Target, thioredoxin: MAKIINSNEFVEKVENTKGVVVVDFFATWCGPCKMLGPVFEGVSNEMVDKAEFFKVDIDKSSRIAQKYGIAAVPTMIIFKDGVPVENLAGFMPRENISRKVKAHL

Starting minibinder, 84 residues: SIERRRLKRQILRKLKILRRRKRIVEKKVKAAGGGAPKRDRDRLRDYRHKVMNLEQFVSMIDNNVPGEEFKQLKPFAEEIIGSP

Modelled complex:
């Protein structure tokens, strides 16, 4: 459901997209990221018609991670109309993510 | 809970060890000025990953992560605690 996107796709799908887009910045070595994965997918399925959800591997797309100041993983950023509007550092339960995303719809 | 407090203590003990090892390797890599051997860069990366994972698990415990999530984090934390 939530597609892992590269740097070129990030420009198209996040920076040049109107509406709400949520990006999960993760790393494959990150335990809390593995825990967040299913939670993020659940939110993406719940909100399929309201917001778009993507994932970025910070080790494969390090320039994007640097551009947005990703200092730790997992970090989710909520974008509205291509602009970051909220930075959500660390693991959090589904209900917390849903609430944060809904606040920007 | 007793289980959460016990795990946190184990994590903090391992963090102390890993942070010390990380600092030692960091100094070696820094002294090499960009020419550090791959094995030293790999060791530094591995220590950084372990430290960051454990720090986040401590934060999740301190923030009273729900019981289902605690059950999930426990084996991840224990794997790192038991590693060399």
């Amino acid at each position: 459901m939530a597609k892992i996107i590269n740097s070129n796709e990030f420009v198209e799908k996040v920076e040049n997209t109107k509406g709400v887009v949520v990006v999960d910045f993760f790393a494959t070595w990150c335990g809390p990221c593995k825990m967040l994965g299913p939670v993020f997918e659940g939110v993406s399925n719940e909100m399929v018609d309201k917001a778009e959800f993507f994932k970025v591997d910070i080790d494969k797309s390090s320039r994007i991670a640097q551009k947005y100041g990703i200092a730790a993983v997992p970090t989710m950023i909520i974008f509205k109309d291509g602009v970051p509007v909220e930075n959500l550092a660390g693991f959090m339960p589904r209900e917390n993510i849903s609430r944060k995303v809904k606040a920007h719809l | 809970s007793i289980e959460r407090r016990r795990l946190k203590r184990q994590i903090l003990r391992k963090l102390k060890i890993l942070r010390r090892r990380k600092r030692i390797v960091e100094k070696k890599v820094k002294a090499a000025g960009g020419g550090a051997p791959k094995r030293d860069r790999d060791r530094l990366r591995d220590y950084r990953h372990k430290v960051m994972n454990l720090e986040q698990f401590v934060s999740m415990i301190d923030n009273n992560v729900p019981g289902e999530e605690f059950k999930q984090l426990k084996p991840f934390a224990e794997e790192i605690i038991g590693s060399p």

The site includes the target's W29, the helix carrying G31, P32 and M35, and loop residues V73 and F91. The binder meets it with helices 2 and 3. Every structure and outcome here reflects a computer's prediction of the interface, and none comes from an experiment.

## Design 1: L73F

Problem: In binder helix 3, L73 rests against target M35. What does L73F do?

Solution: The predicted effect is negative relative to the start. F73 still touches M35, but binder F57 loses contact with target G31, and binder F76 with target K34. The larger ring may push these neighbors out of place.

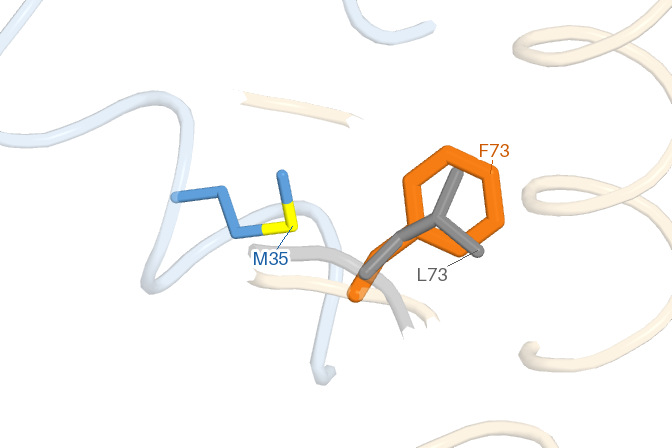
L73F beside target M35, with the old side chain in gray, the new one in orange and the target in blue. Here and below, any dashes link polar atoms that lie close in one sampled model; some don't hold up in repeat predictions, and the text doesn't count them.

## Design 2: N53R

Problem: N53, in binder helix 2, hydrogen-bonds to the backbone of target W29 and G31. How does N53R fare?

Solution: It is predicted to be very harmful. The binder has no reliable placement, so new contacts cannot be read. Arginine is probably too long to reproduce the bonds of asparagine's short amide.

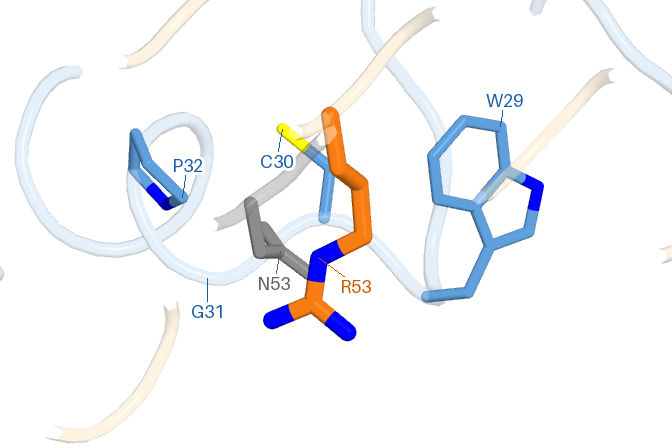
N53R with target W29, C30, G31 and P32.

## Design 3: M60Y

Problem: M60, in binder helix 2, lies against target M35 and F91. What follows from M60Y?

Solution: A strongly negative effect is predicted, and the arrangement of the complex becomes uncertain. Flexible methionine may fit this nonpolar patch in a way that a rigid, hydroxyl-tipped ring cannot.

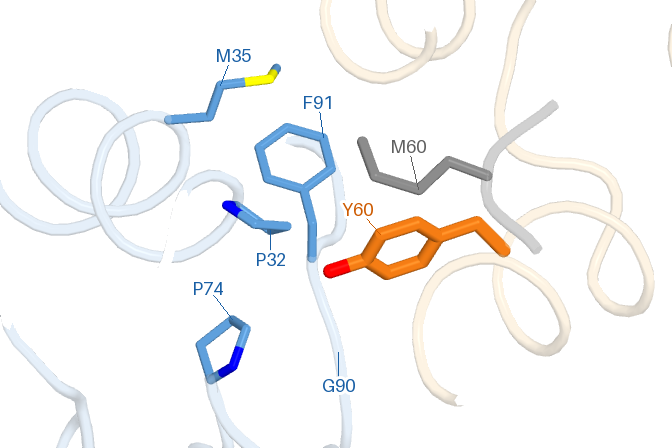
M60Y with target residues including P32, M35 and F91.

## Design 4: Q56L

Problem: Q56, in binder helix 2, touches target P32 and hydrogen-bonds to the backbone of target V73. What is the effect of Q56L?

Solution: The substitution is predicted to be harmful. L56 keeps the P32 contact without the hydrogen bond, and binder Q72 no longer touches target M35. This position appears to need a polar tip that can pair with the target's backbone.

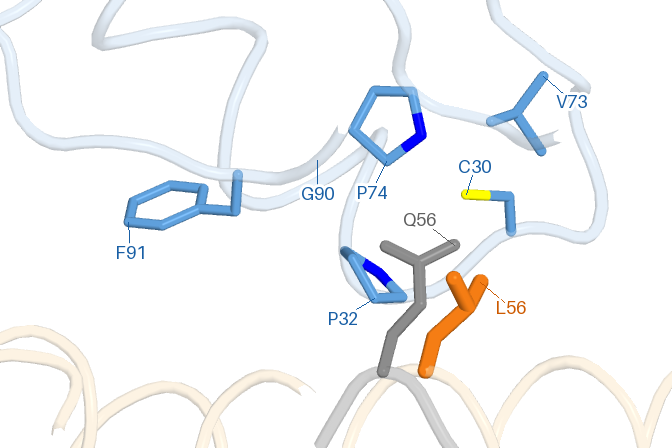
Q56L with target residues including P32, V73 and F91.

## Design 5: N53T

Problem: Binder N53 bonds to the target backbone at W29 and G31. What happens with N53T, which supplies a small polar side chain?

Solution: The predicted effect is strongly negative, and no dependable binding arrangement emerges. Since arginine and threonine both fare poorly, polarity alone seems insufficient. The reach and geometry of the amide probably matter.

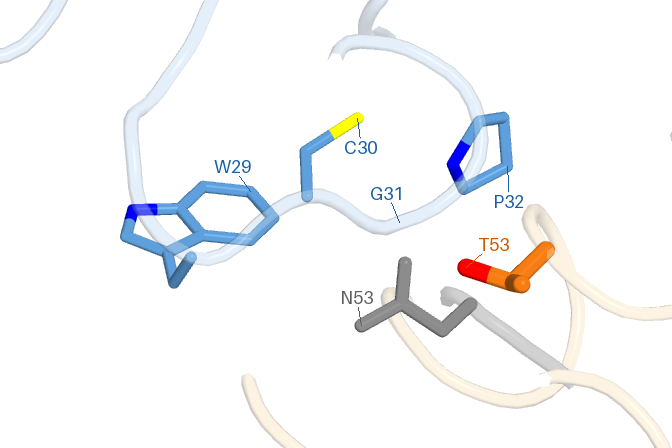
N53T with target W29, C30, G31 and P32.

## Design 6: E69L

Problem: E69, in binder helix 3, contacts target F91. How does E69L compare?

Solution: It is predicted to be harmless but no real help, so the start remains the best design so far. L69 touches target M35 as well as F91. A nonpolar side chain suits these neighbors in principle, yet the added contact brings no evident gain.

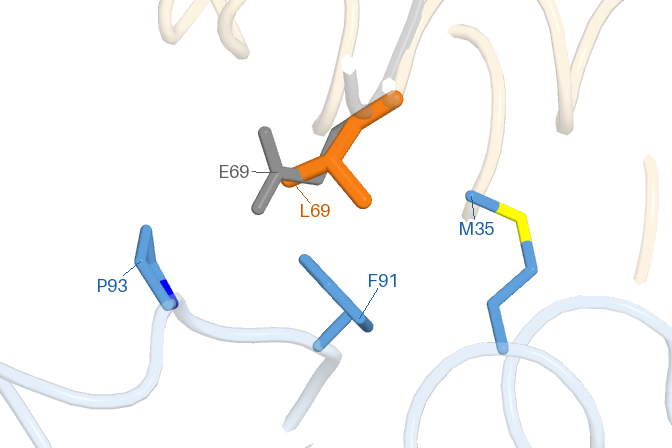
E69L with target M35, F91 and P93.

## Design 7: Q56E

Problem: Binder Q56 meets target P32 and bonds to the backbone of target V73. What comes of Q56E, which adds a charge at similar size?

Solution: The predicted effect is strongly positive, and Q56E is carried forward. E56 keeps P32, adds target G90, and hydrogen-bonds to the backbone of target F91 instead of V73. A carboxylate readily accepts bonds from backbone NH groups, which may make this a better anchor.

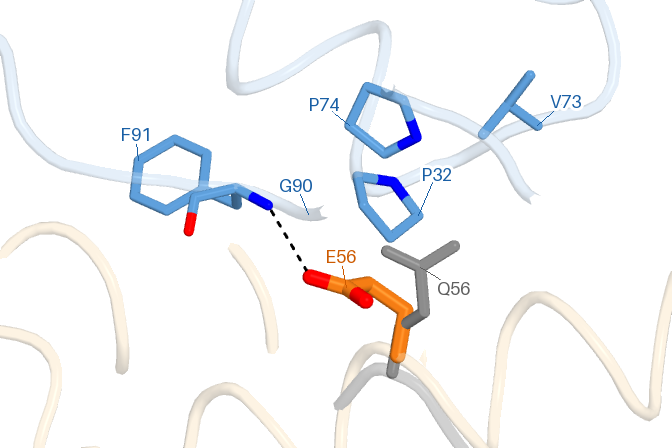
Q56E with target P32, V73, P74, G90 and F91.

## Design 8: L73V

Problem: With E56 in place, binder L73 still contacts target M35. What does L73V do?

Solution: Against the best design so far, the predicted effect is negative. V73 also touches M35, so the contacts do not explain the difference. With both phenylalanine and valine disfavored, leucine's intermediate size may simply fit better.

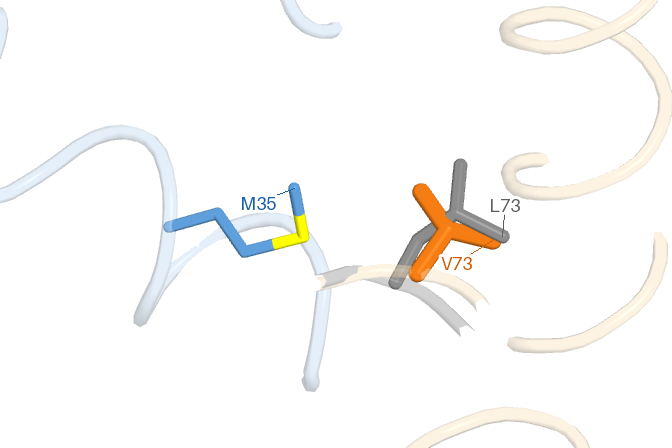
L73V beside target M35.

## Design 9: H49W

Problem: H49, in binder helix 2, lies against target W29 and hydrogen-bonds to it. How does H49W fare?

Solution: This substitution is predicted to be very harmful, leaving the binder's position unresolved. The larger ring system probably cannot match histidine's combination of close fit and hydrogen bonding.

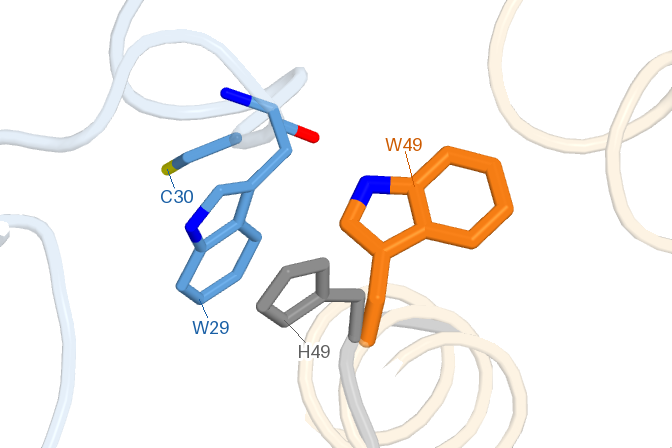
H49W, laid onto the earlier design's pose, with target W29 and C30.

## Design 10: H49M

Problem: Binder H49 offers target W29 both a ring surface and a hydrogen bond. What happens with the more flexible H49M?

Solution: A strongly negative effect is predicted, again without a trustworthy placement. Methionine is slimmer than tryptophan, so bulk alone is unlikely to explain both results. A compact polar ring seems to be what suits W29.

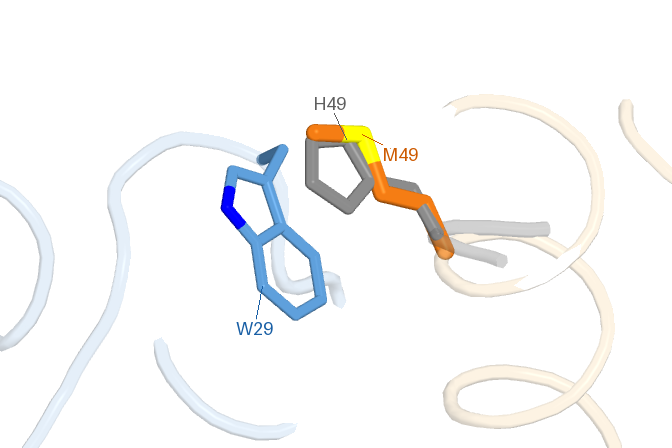
H49M beside target W29.

## Design 11: E56D

Problem: Binder E56 touches target P32 and G90 and bonds to the backbone of target F91. What follows from E56D, with the same charge on a shorter side chain?

Solution: It is predicted to be very harmful. The complex is too uncertain to assign contacts. Aspartate may fall short of the backbone, suggesting that glutamate's advantage depends on length as well as charge.

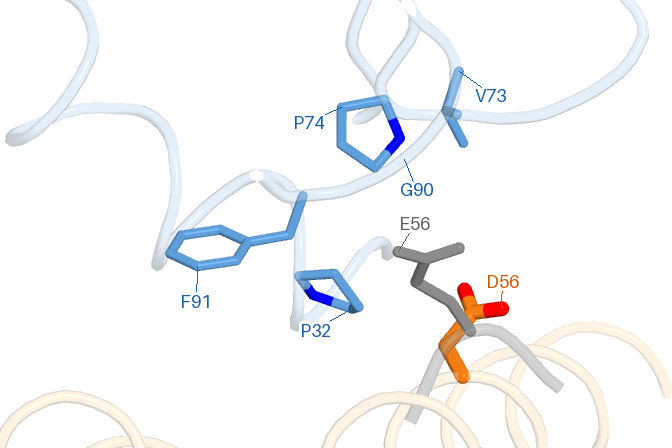
E56D with target P32, V73, P74, G90 and F91.

## Design 12: M60I

Problem: In the best design so far, binder M60 touches target P32, M35 and F91. What is the effect of M60I?

Solution: The predicted effect is strongly negative. I60 retains only F91. Binder E69 and Q72 also lose target M35, and binder F76 loses target G31. Together with the tyrosine result, this suggests that a long, unbranched side chain lets the surrounding interface close up.

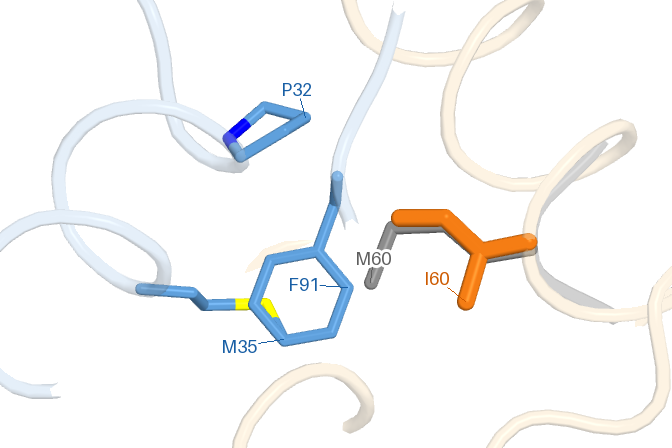
M60I with target P32, M35 and F91.

## Design 13: F76L

Problem: F76, in binder helix 3, sits against target G31, K34 and M35. How does F76L compare?

Solution: It is predicted to be helpful, and joins Q56E in the best design so far. L76 keeps G31 and M35 but gives up K34, while binder N53 gains a contact with target C30. The smaller side chain may let the binder settle more comfortably against the target helix.

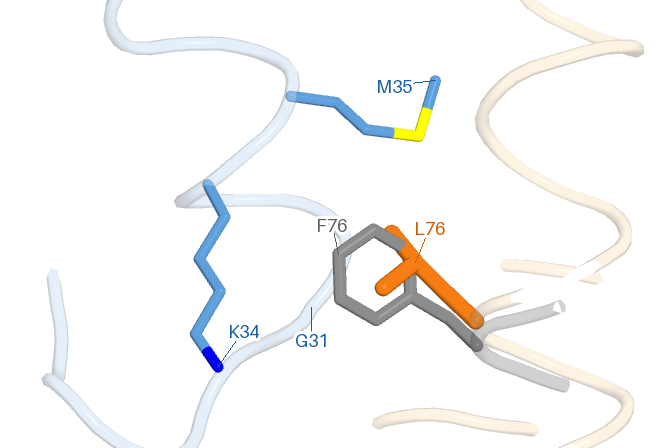
F76L with target G31, K34 and M35.

## Design 14: E69F

Problem: Binder E69 now contacts target M35 and F91. What does E69F do?

Solution: The predicted effect is positive, and E69F is kept alongside Q56E and F76L. F69 holds both contacts and extends to target V39, although binder N53 loses its contact with target C30. The ring probably covers this nonpolar patch more fully than glutamate or the leucine tried earlier.

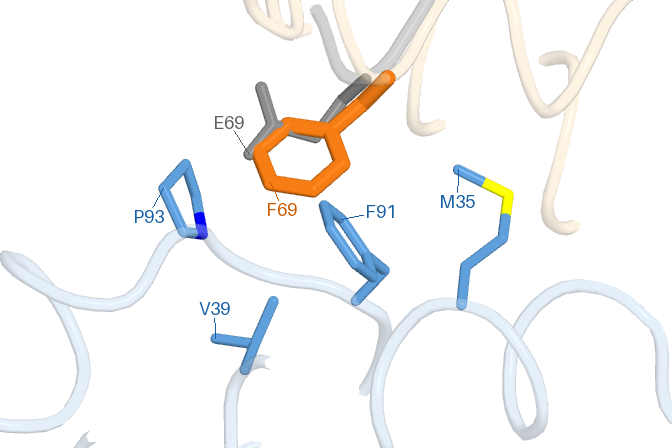
E69F with target M35, V39, F91 and P93.

## Design 15: R48K

Problem: R48, in binder helix 2, makes no consistent contact with the target. What comes of R48K?

Solution: The predicted effect is about neutral, and R48 stays. K48 has no lasting target partner either, so exchanging one positive side chain for another probably leaves the interface much as it is.

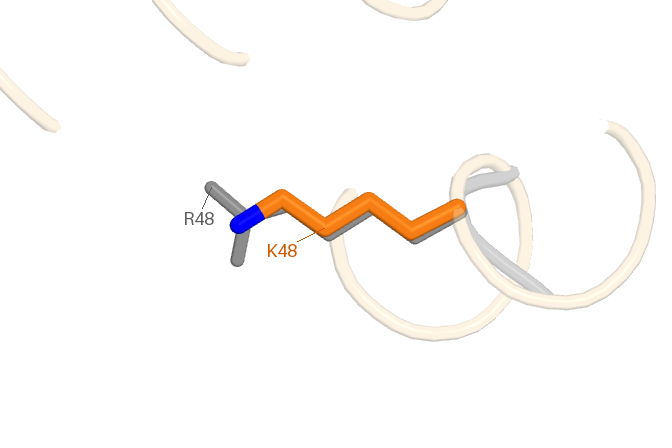
R48K, with no target residue near enough to be drawn.

## Design 16: F69L

Problem: Binder F69 spans target M35, V39 and F91. How does F69L fare?

Solution: It is predicted to be harmful, so F69 is retained. L69 keeps M35 and F91 but misses V39, and P66 in a binder loop loses target P93. Leucine's shorter reach would explain why it trails phenylalanine here and only matches glutamate earlier.

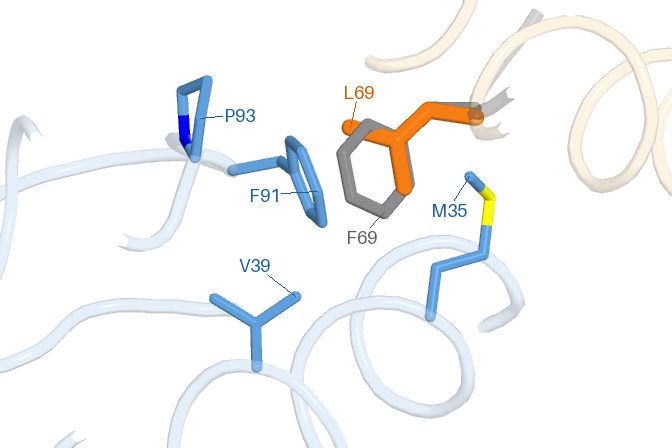
F69L with target M35, V39, F91 and P93.

## The best design and what the target wants

The best design overall carries Q56E, E69F and F76L. It ranks far above the start, and its interface is predicted with confidence.

Its sequence: SIERRRLKRQILRKLKILRRRKRIVEKKVKAAGGGAPKRDRDRLRDYRHKVMNLEEFVSMIDNNVPGEFFKQLKPLAEEIIGSP

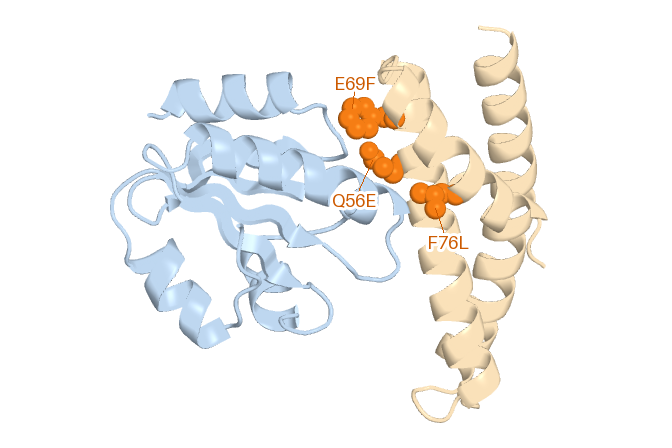
The whole final complex, with the target in pale blue, the binder in pale orange and the side chains from Q56E, E69F and F76L as orange spheres.

Along binder helix 2, the predictions favor precisely sized polar groups: histidine at 49 for target W29, asparagine at 53 for the target backbone at W29 and G31, and glutamate at 56 for the target backbone at F91. They also favor flexible methionine at 60, against target P32, M35 and F91. Binder M52 and F57 add nonpolar contacts, though no alternatives are tested there.

Along binder helix 3, the predictions favor nonpolar side chains around target M35, each sized to its place. That means phenylalanine at 69, where it reaches target V39, and leucine at 73 and 76.

They argue most strongly against tryptophan or methionine at binder position 49, arginine or threonine at 53, aspartate at 56, and tyrosine or isoleucine at 60. Leucine at 56 and phenylalanine or valine at 73 are also disfavored. At this site, a side chain of the same chemical class can still be predicted to be harmful when its length or shape differs.